Mutational analysis of a nanobody directed against a bacterial ferredoxin domain

The target was a bacterial (2Fe-2S) ferredoxin domain-containing protein, represented by a sequence that may be only one of its domains. The binding site lay across two helical segments and their adjoining loops, and combined leucines and alanines with several charged side chains. The binder was a 120-residue nanobody, numbered here sequentially rather than by an antibody scheme. All structures and binding effects below were computational estimates that only experiments could confirm.

Target sequence: MAPPLKAIGAEWQGAVLVCGKCTKKVGGGFGKKARTPLAKLLRKLLGLKKGRKAPLGIVETRCLGLCPKNAVAMIDARRPDQWLVVPKGADVAELAARIARVP

Starting nanobody sequence: QVQLQESGGGLVQPGGSLRLSCAASGSISAVYEAGWYRQAPGKQREQVATINIAGITDYADSVKGRFTISRDNAKNTVYLQMNSLKPEDTAVYYCNAKVVTKDYDFYDSWGQGTQVTVSS

Modelled complex:
Amino acid sequence: MAPPLKAIGAEWQGAVLVCGKCTKKVGGGFGKKARTPLAKLLRKLLGLKKGRKAPLGIVETRCLGLCPKNAVAMIDARRPDQWLVVPKGADVAELAARIARVP
Amino acid sequence: QVQLQESGGGLVQPGGSLRLSCAASGSISAVYEAGWYRQAPGKQREQVATINIAGITDYADSVKGRFTISRDNAKNTVYLQMNSLKPEDTAVYYCNAKVVTKDYDFYDSWGQGTQVTVSS
């Protein structure tokens, strides 16, 4: 018999999924010298810490099944029907502001 | 290089209001966190209010309900609306902004301060 599920509380109001395979293929891809992973830079700009107490989760995933050239696939799970392809070197401050405005 | 300019301080009676402004200039991509801090004579600088890029605010207990921090991203400007002012609010108020430039340099910048005096 399978053990019962245990629920652990968290404070996430949403999640942002960033393709880890894409990130590796572009060598980080963002920030100064294009070496900073997208997830790391977004977390800094949004003032987010890792863990379940943050208001928004940013998660680096395995391959999402979309493998863009010179770009990183990401999903804002609050709008999961609209995937984003973020080109290497894109303006991550503008992307962070867009993420911050999603209801 | 990023420079901050505070304005809006002055002398006001108890119960009065002031609005502080802090304008950031330079090659700025974003102000991703900003805040107001104050220092009275003989005391340590203390946080008054902060706001991040998502609009999440944090206030010192002594100012909750009386002060409101806001931002105008198009002008790279942060405001502090101070209502119901008390003599204990008398201090030099400093703006702090955490800024990312278009070249992805990160700065933690401070203004020179603006005096707020609450006295009858």

In the starting model, the nanobody's CDR1 and CDR2 loops lay against the target's helices, while CDR3 reached both the helices and the neighbouring loops. Each mutant was derived from and compared with the template, meaning the best design up to that point. All mutations were in the nanobody.

The first mutant combined A30M and Y32F in CDR1 with I53Y in CDR2. Ala30 had only grazed the target's Ala93, Tyr32 had rested on its Leu45, and Ile53 on its Leu46 and Ala97. The mutant underperformed in silico and yielded no reliable pose. The larger side chains at 30 and 53 may have crowded the helices, but no single mutation could be blamed.

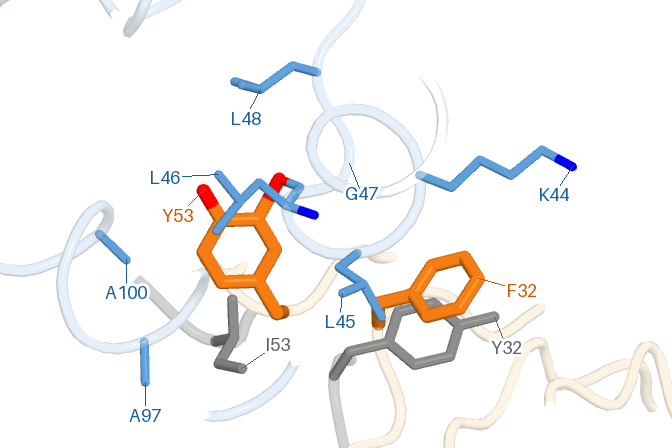
Binder mutations I53Y and Y32F near target Leu45, Leu46 and Ala97, with old side chains in gray, new ones in orange and target residues in blue. Throughout, dashed lines are the polar contacts of just the one model drawn; a bond that most other predictions lack is treated as absent in the text.

D58N in CDR2 was next joined with D103E and Y104D in CDR3. Asp58 had no steady partner and Asp103 brushed target Lys32, whereas Tyr104 packed against target Gly31, Lys32 and Leu41 and hydrogen-bonded to the backbone of Ala90 and Val92. This combination underperformed the template, and the complex could not be modelled with confidence. A short, charged aspartate would be a poor substitute for a ring beside a leucine, although the other mutations may have contributed.

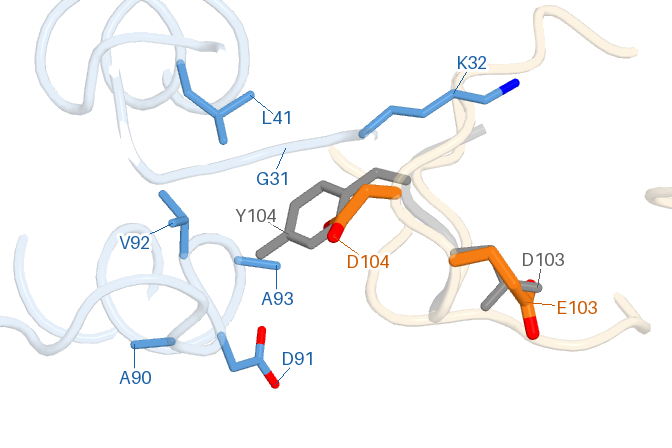
Y104D and D103E near target Gly31, Lys32, Leu41 and Val92.

Another mutant carried S29Y, A34S and Y104G. In CDR1, Ser29 had lightly touched target Asp91 and Ala93 and Ala34 had no stable contact, while Tyr104 held the contacts just described. It underperformed in silico, with no dependable binding mode. Glycine would vacate the space the ring had filled and loosen CDR3, a plausible explanation that the CDR1 mutations left unproven.

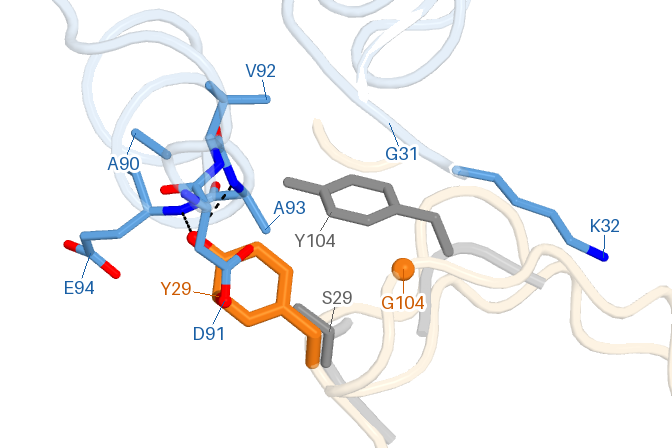
Y104G and S29Y near target Gly31, Lys32, Asp91 and Ala93.

Y104F alone kept the ring that lay against target Gly31, Lys32 and Leu41 and removed only its hydroxyl. The mutant underperformed, and its pose was uncertain. Aromatic bulk was therefore apparently insufficient, and the hydroxyl probably secured the loop by bonding to the target backbone around Ala90 and Val92.

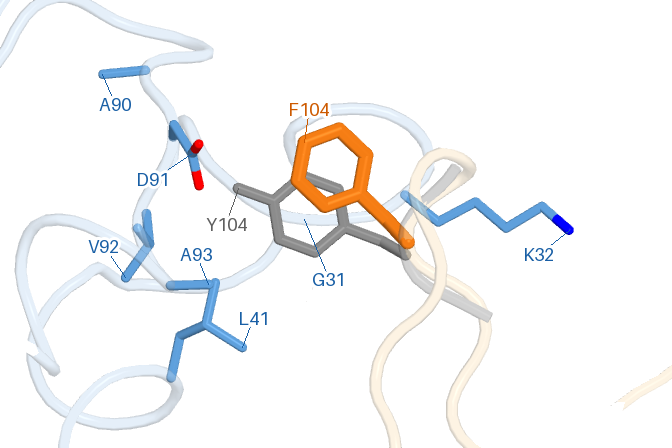
Y104F near target Lys32, Leu41, Ala90 and Val92.

D108N neutralised a CDR3 residue that had no persistent contact with the target. Mutant and template performed comparably in silico, and the template was retained. Asn108 also stayed clear of the target, suggesting that this charge mattered little.

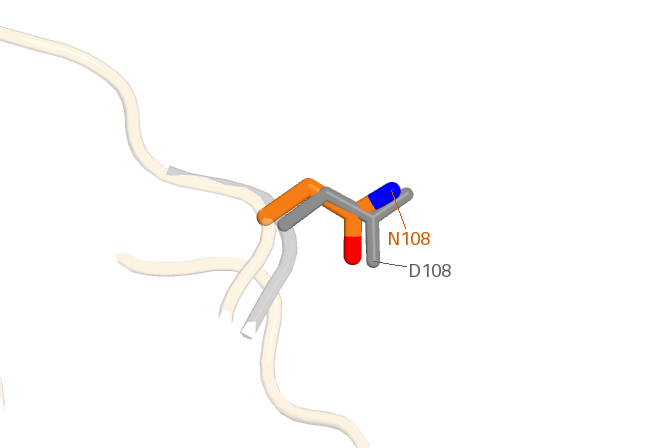
D108N, with no target residue close enough to be drawn.

S29N, Y32E and I56L were then introduced together. Tyr32 had packed on target Leu45, while Ser29 skimmed target Asp91 and Ala93, and Ile56 in CDR2 skimmed target Pro55. The result underperformed the template and gave no trustworthy pose. Placing a carboxylate against a leucine was a likely cost, though it was not tested separately.

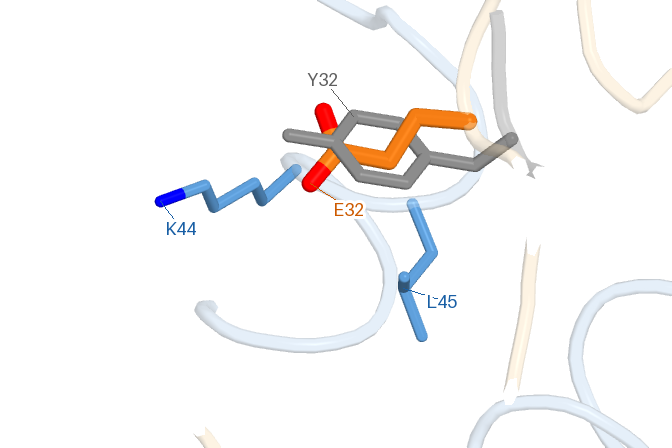
Y32E near target Lys44 and Leu45, with the mutant laid onto the template's pose.

The next mutant altered CDR2 through I53L, A54F and I56L. Ile53 had packed against target Leu46 and Ala97, whereas Ala54 and Ile56 had only marginal contact with target Ala100 and Pro55, respectively. It outperformed the template in silico, and all three mutations were carried forward. Leu53 settled on target Ala96, Leu56 had no steady partner, and Phe54 spread across target Leu46, Leu48, Pro55, Leu56 and Ala100. The ring seemed to cover a hydrophobic patch that alanine was too small to reach, but the gain could be assigned only to the set.

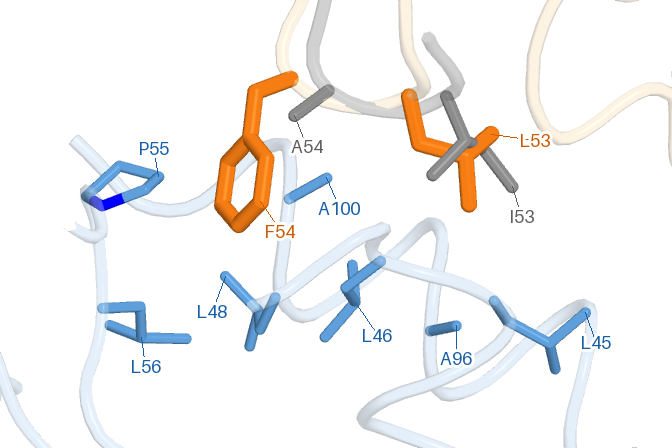
I53L and A54F near target Leu46, Leu48, Pro55, Leu56, Ala96 and Ala100.

On this template, A30S and Y32F were combined with D105L in CDR3. Ala30 had lain at the edge of target Ala93, Tyr32 on target Leu45, and Asp105 had formed a salt bridge with target Lys32. The mutant underperformed by a wide margin and could not be placed reliably. Leucine cannot pair with a lysine's charge, which may explain the decline, although Y32F had also appeared in an earlier underperforming mutant.

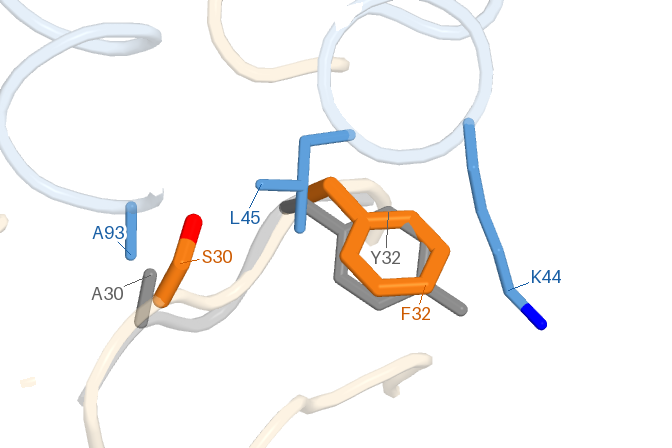
Y32F and A30S near target Lys44, Leu45 and Ala93, with the mutant laid onto the template's pose.

L53T placed a smaller, polar side chain where leucine had packed on target Ala96. It underperformed in silico, leaving the pose unresolved. Since isoleucine and leucine had both supported an interface, this nonpolar surface probably needed more aliphatic bulk than threonine offered.

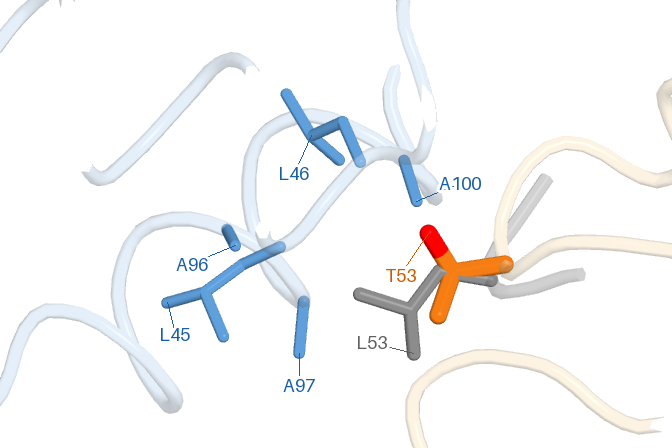
L53T near target Leu45, Leu46, Ala96 and Ala97.

V100M lengthened a CDR3 side chain that rested on target Leu45. This mutant outperformed the template and replaced it. Met100 kept Leu45 and also reached target Ala93, presumably because its flexible chain could span the two helices. Nearby, the binder's Leu53 shifted from target Ala96 to Leu45, its Phe106 left Leu45, and its Tyr104 lost the hydrogen bond to the Ala90 backbone.

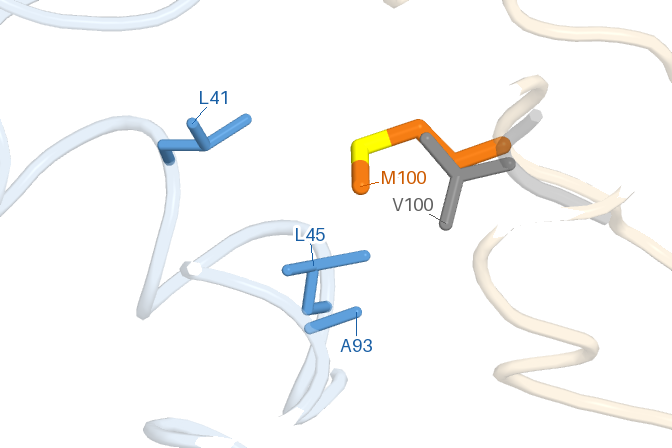
V100M near target Leu41, Leu45 and Ala93.

F106Y added a hydroxyl to the CDR3 ring that now packed against target Leu41 and Lys44. In silico, the mutant underperformed markedly. Tyr106 held on to Lys44 but lost Leu41, and the binder's Leu53 lost a contact with target Leu46. The hydroxyl may have displaced the ring, sacrificing hydrophobic packing without supplying a compensating interaction.

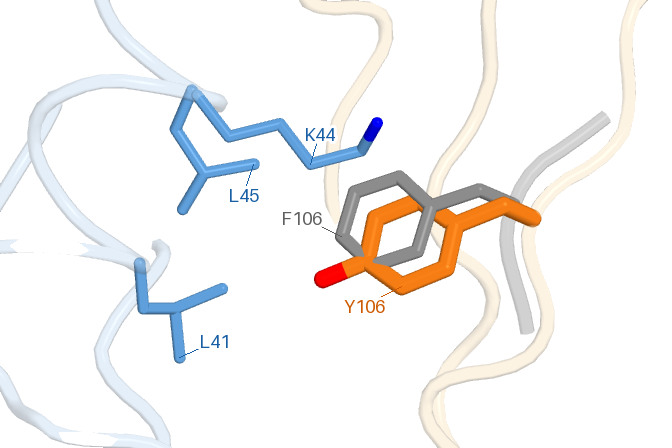
F106Y near target Leu41, Lys44 and Leu45.

F106E exchanged the same phenylalanine, lying against target Leu41 and Lys44, for an acidic residue. The mutant outperformed the template and was adopted in its place. Glu106 formed a salt bridge with Lys44. In CDR1, Ser29 gained hydrogen bonds to target Asp91 and the Glu94 backbone, and Ala30 packed on target Ala93. Like tyrosine, glutamate gave up Leu41, but it offered a complementary charge in return and may have let the nanobody seat differently.

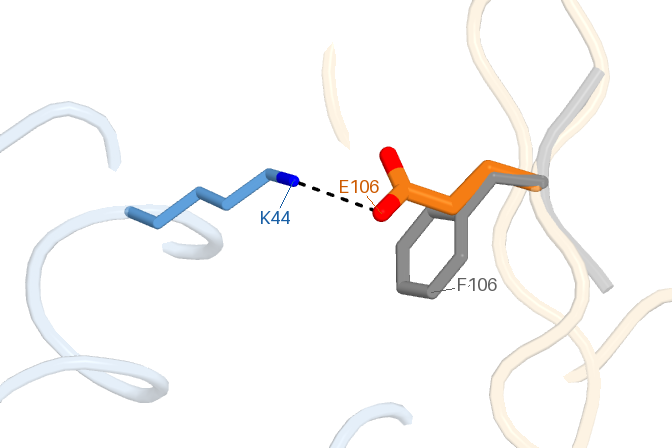
F106E near target Lys44, with the previous binder laid onto the new pose.

D103Y replaced an aspartate that made only glancing contact with target Lys32. Against the updated template it underperformed. Tyr103 came no closer to engaging the lysine, and the recently gained contacts of the binder's Ser29 and Ala30 disappeared. The local contacts did not explain this distant effect.

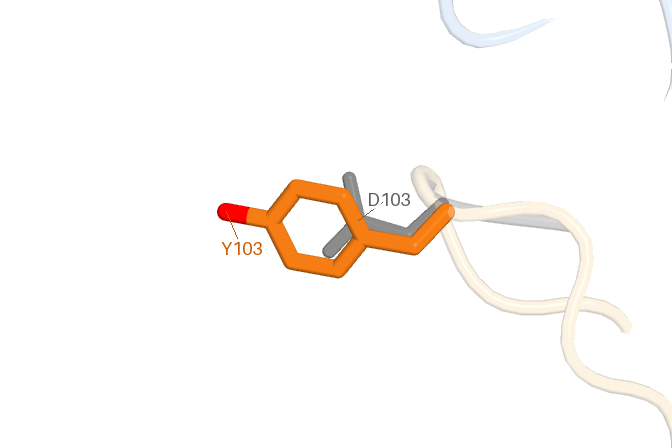
D103Y, with no target residue close enough to be drawn.

I28V, F54A and T101S formed the following mutant. Ile28 in CDR1 and Thr101 in CDR3 had no stable partners, while Phe54 covered target Leu46, Leu48, Pro55, Leu56 and Ala100. This mutant greatly underperformed in silico. Ala54 merely grazed Leu46 and Ala100, and Val28 and Ser101 stayed off the target. The binder's Ser29 and Ala30 lost their contacts, although its Glu106 gained packing on target Lys44. Uncovering the hydrophobic patch may have contributed, but was not isolated.

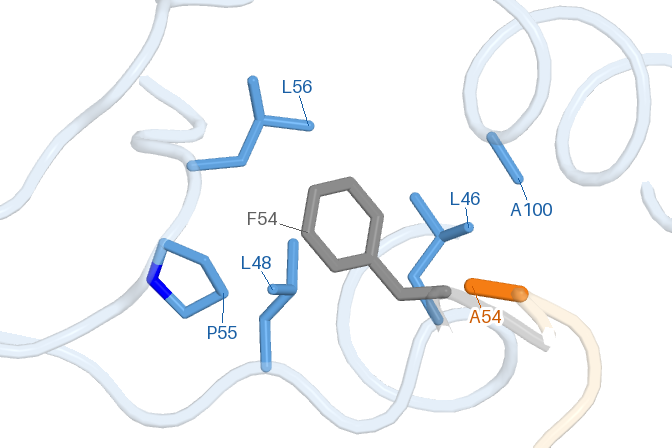
F54A near target Leu46, Leu48, Pro55, Leu56 and Ala100.

F54A was also combined with V99S and D103Y. Here, alongside the ring on the hydrophobic patch, the residues replaced were Val99 in CDR3, which had no steady contact, and Asp103, which brushed target Lys32. The mutant performed on a par with the template, which was kept. Ala54 packed on target Leu46 and made a backbone-to-backbone hydrogen bond with it, while Ser99 and Tyr103 added no contacts. The binder's Ser29 gained packing on target Ala93 and its Leu53 on Ala100, but Ser29 lost its bond to Glu94 and Tyr32 lost contact with Lys44. A closer approach of CDR2 may have offset the missing ring, so Phe54 was not indispensable in every background.

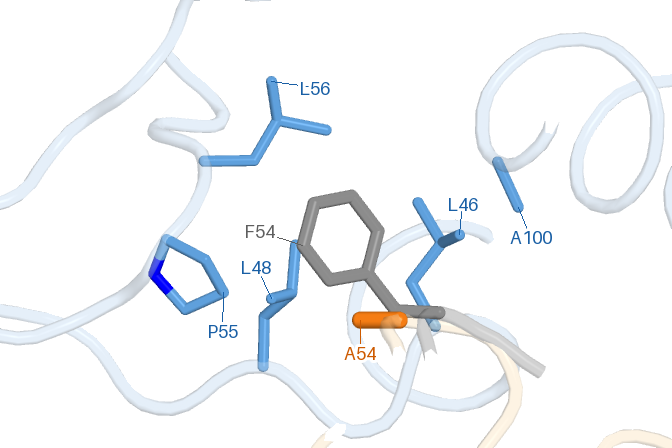
F54A beside target Leu46, Leu48, Pro55, Leu56 and Ala100.

V99S was examined alone, again replacing a valine without a stable target partner. It underperformed in silico. Ser99 remained off the target, yet the binder's Ser29 lost its hydrogen bond to the target's Glu94 backbone. The valine may have supported the loop's shape, since direct contacts offered no explanation.

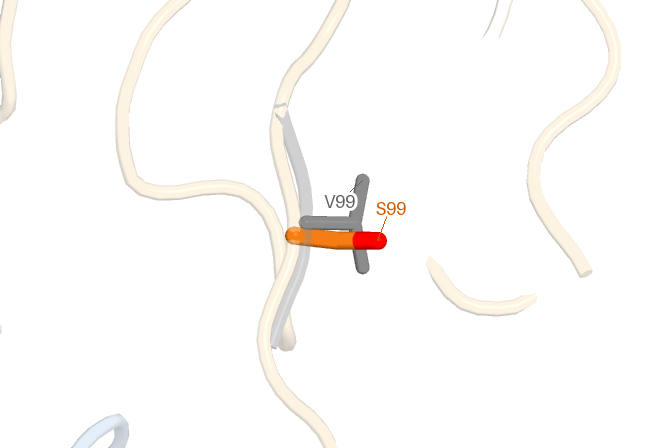
V99S, with no target residue close enough to be drawn.

T101S alone removed a methyl group from another CDR3 residue lacking steady target contact. The template outperformed this mutant. Ser101 found no partner, and the contacts of the binder's Ser29 and Ala30 with target Asp91, Glu94 and Ala93 were lost. The effect was probably indirect, perhaps through greater loop flexibility, and suggested that T101S shared responsibility for the decline seen with I28V and F54A.

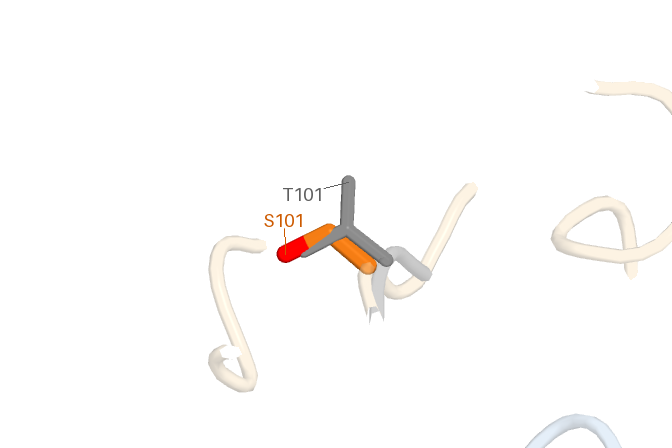
T101S, with no target residue close enough to be drawn.

The best design overall carried I53L, A54F, I56L, V100M and F106E. It far outperformed the starting nanobody in silico, and its interface was predicted with confidence.

Final nanobody sequence: QVQLQESGGGLVQPGGSLRLSCAASGSISAVYEAGWYRQAPGKQREQVATINLFGLTDYADSVKGRFTISRDNAKNTVYLQMNSLKPEDTAVYYCNAKVMTKDYDEYDSWGQGTQVTVSS

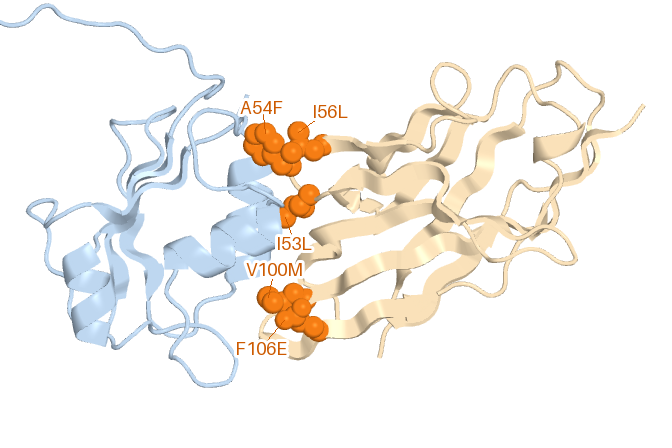
The final complex, with the target in pale blue, the binder in pale orange and side chains that differ from the start as orange spheres.

Taken together, the predictions favored a hydrophobic centre bordered by polar anchors. At the centre, they favored an aliphatic Leu53 against target Leu45, Leu46, Ala96 and Ala97, a long, nonpolar Met100 spanning Leu45 and Ala93, and an aromatic Tyr32 on Lys44 and Leu45. Phe54 covered the patch around target Leu48 and Pro55, although alanine was tolerated in one combination. Position 104 called for tyrosine, which in the final model packed against target Phe30, Gly31, Lys32 and Leu41 and bonded to the backbone of Gly89 and Ala90. At the border, the models favored acidic residues at 105 and 106, facing target Lys32 and Lys44, and retained a small hydrogen-bonding Ser29 beside Asp91 and Glu94. They argued against removing the Tyr104 hydroxyl, placing threonine at 53 or tyrosine at 106, and making the individual mutations V99S, T101S or D103Y, which carried a predicted cost despite having little or no contact with the target.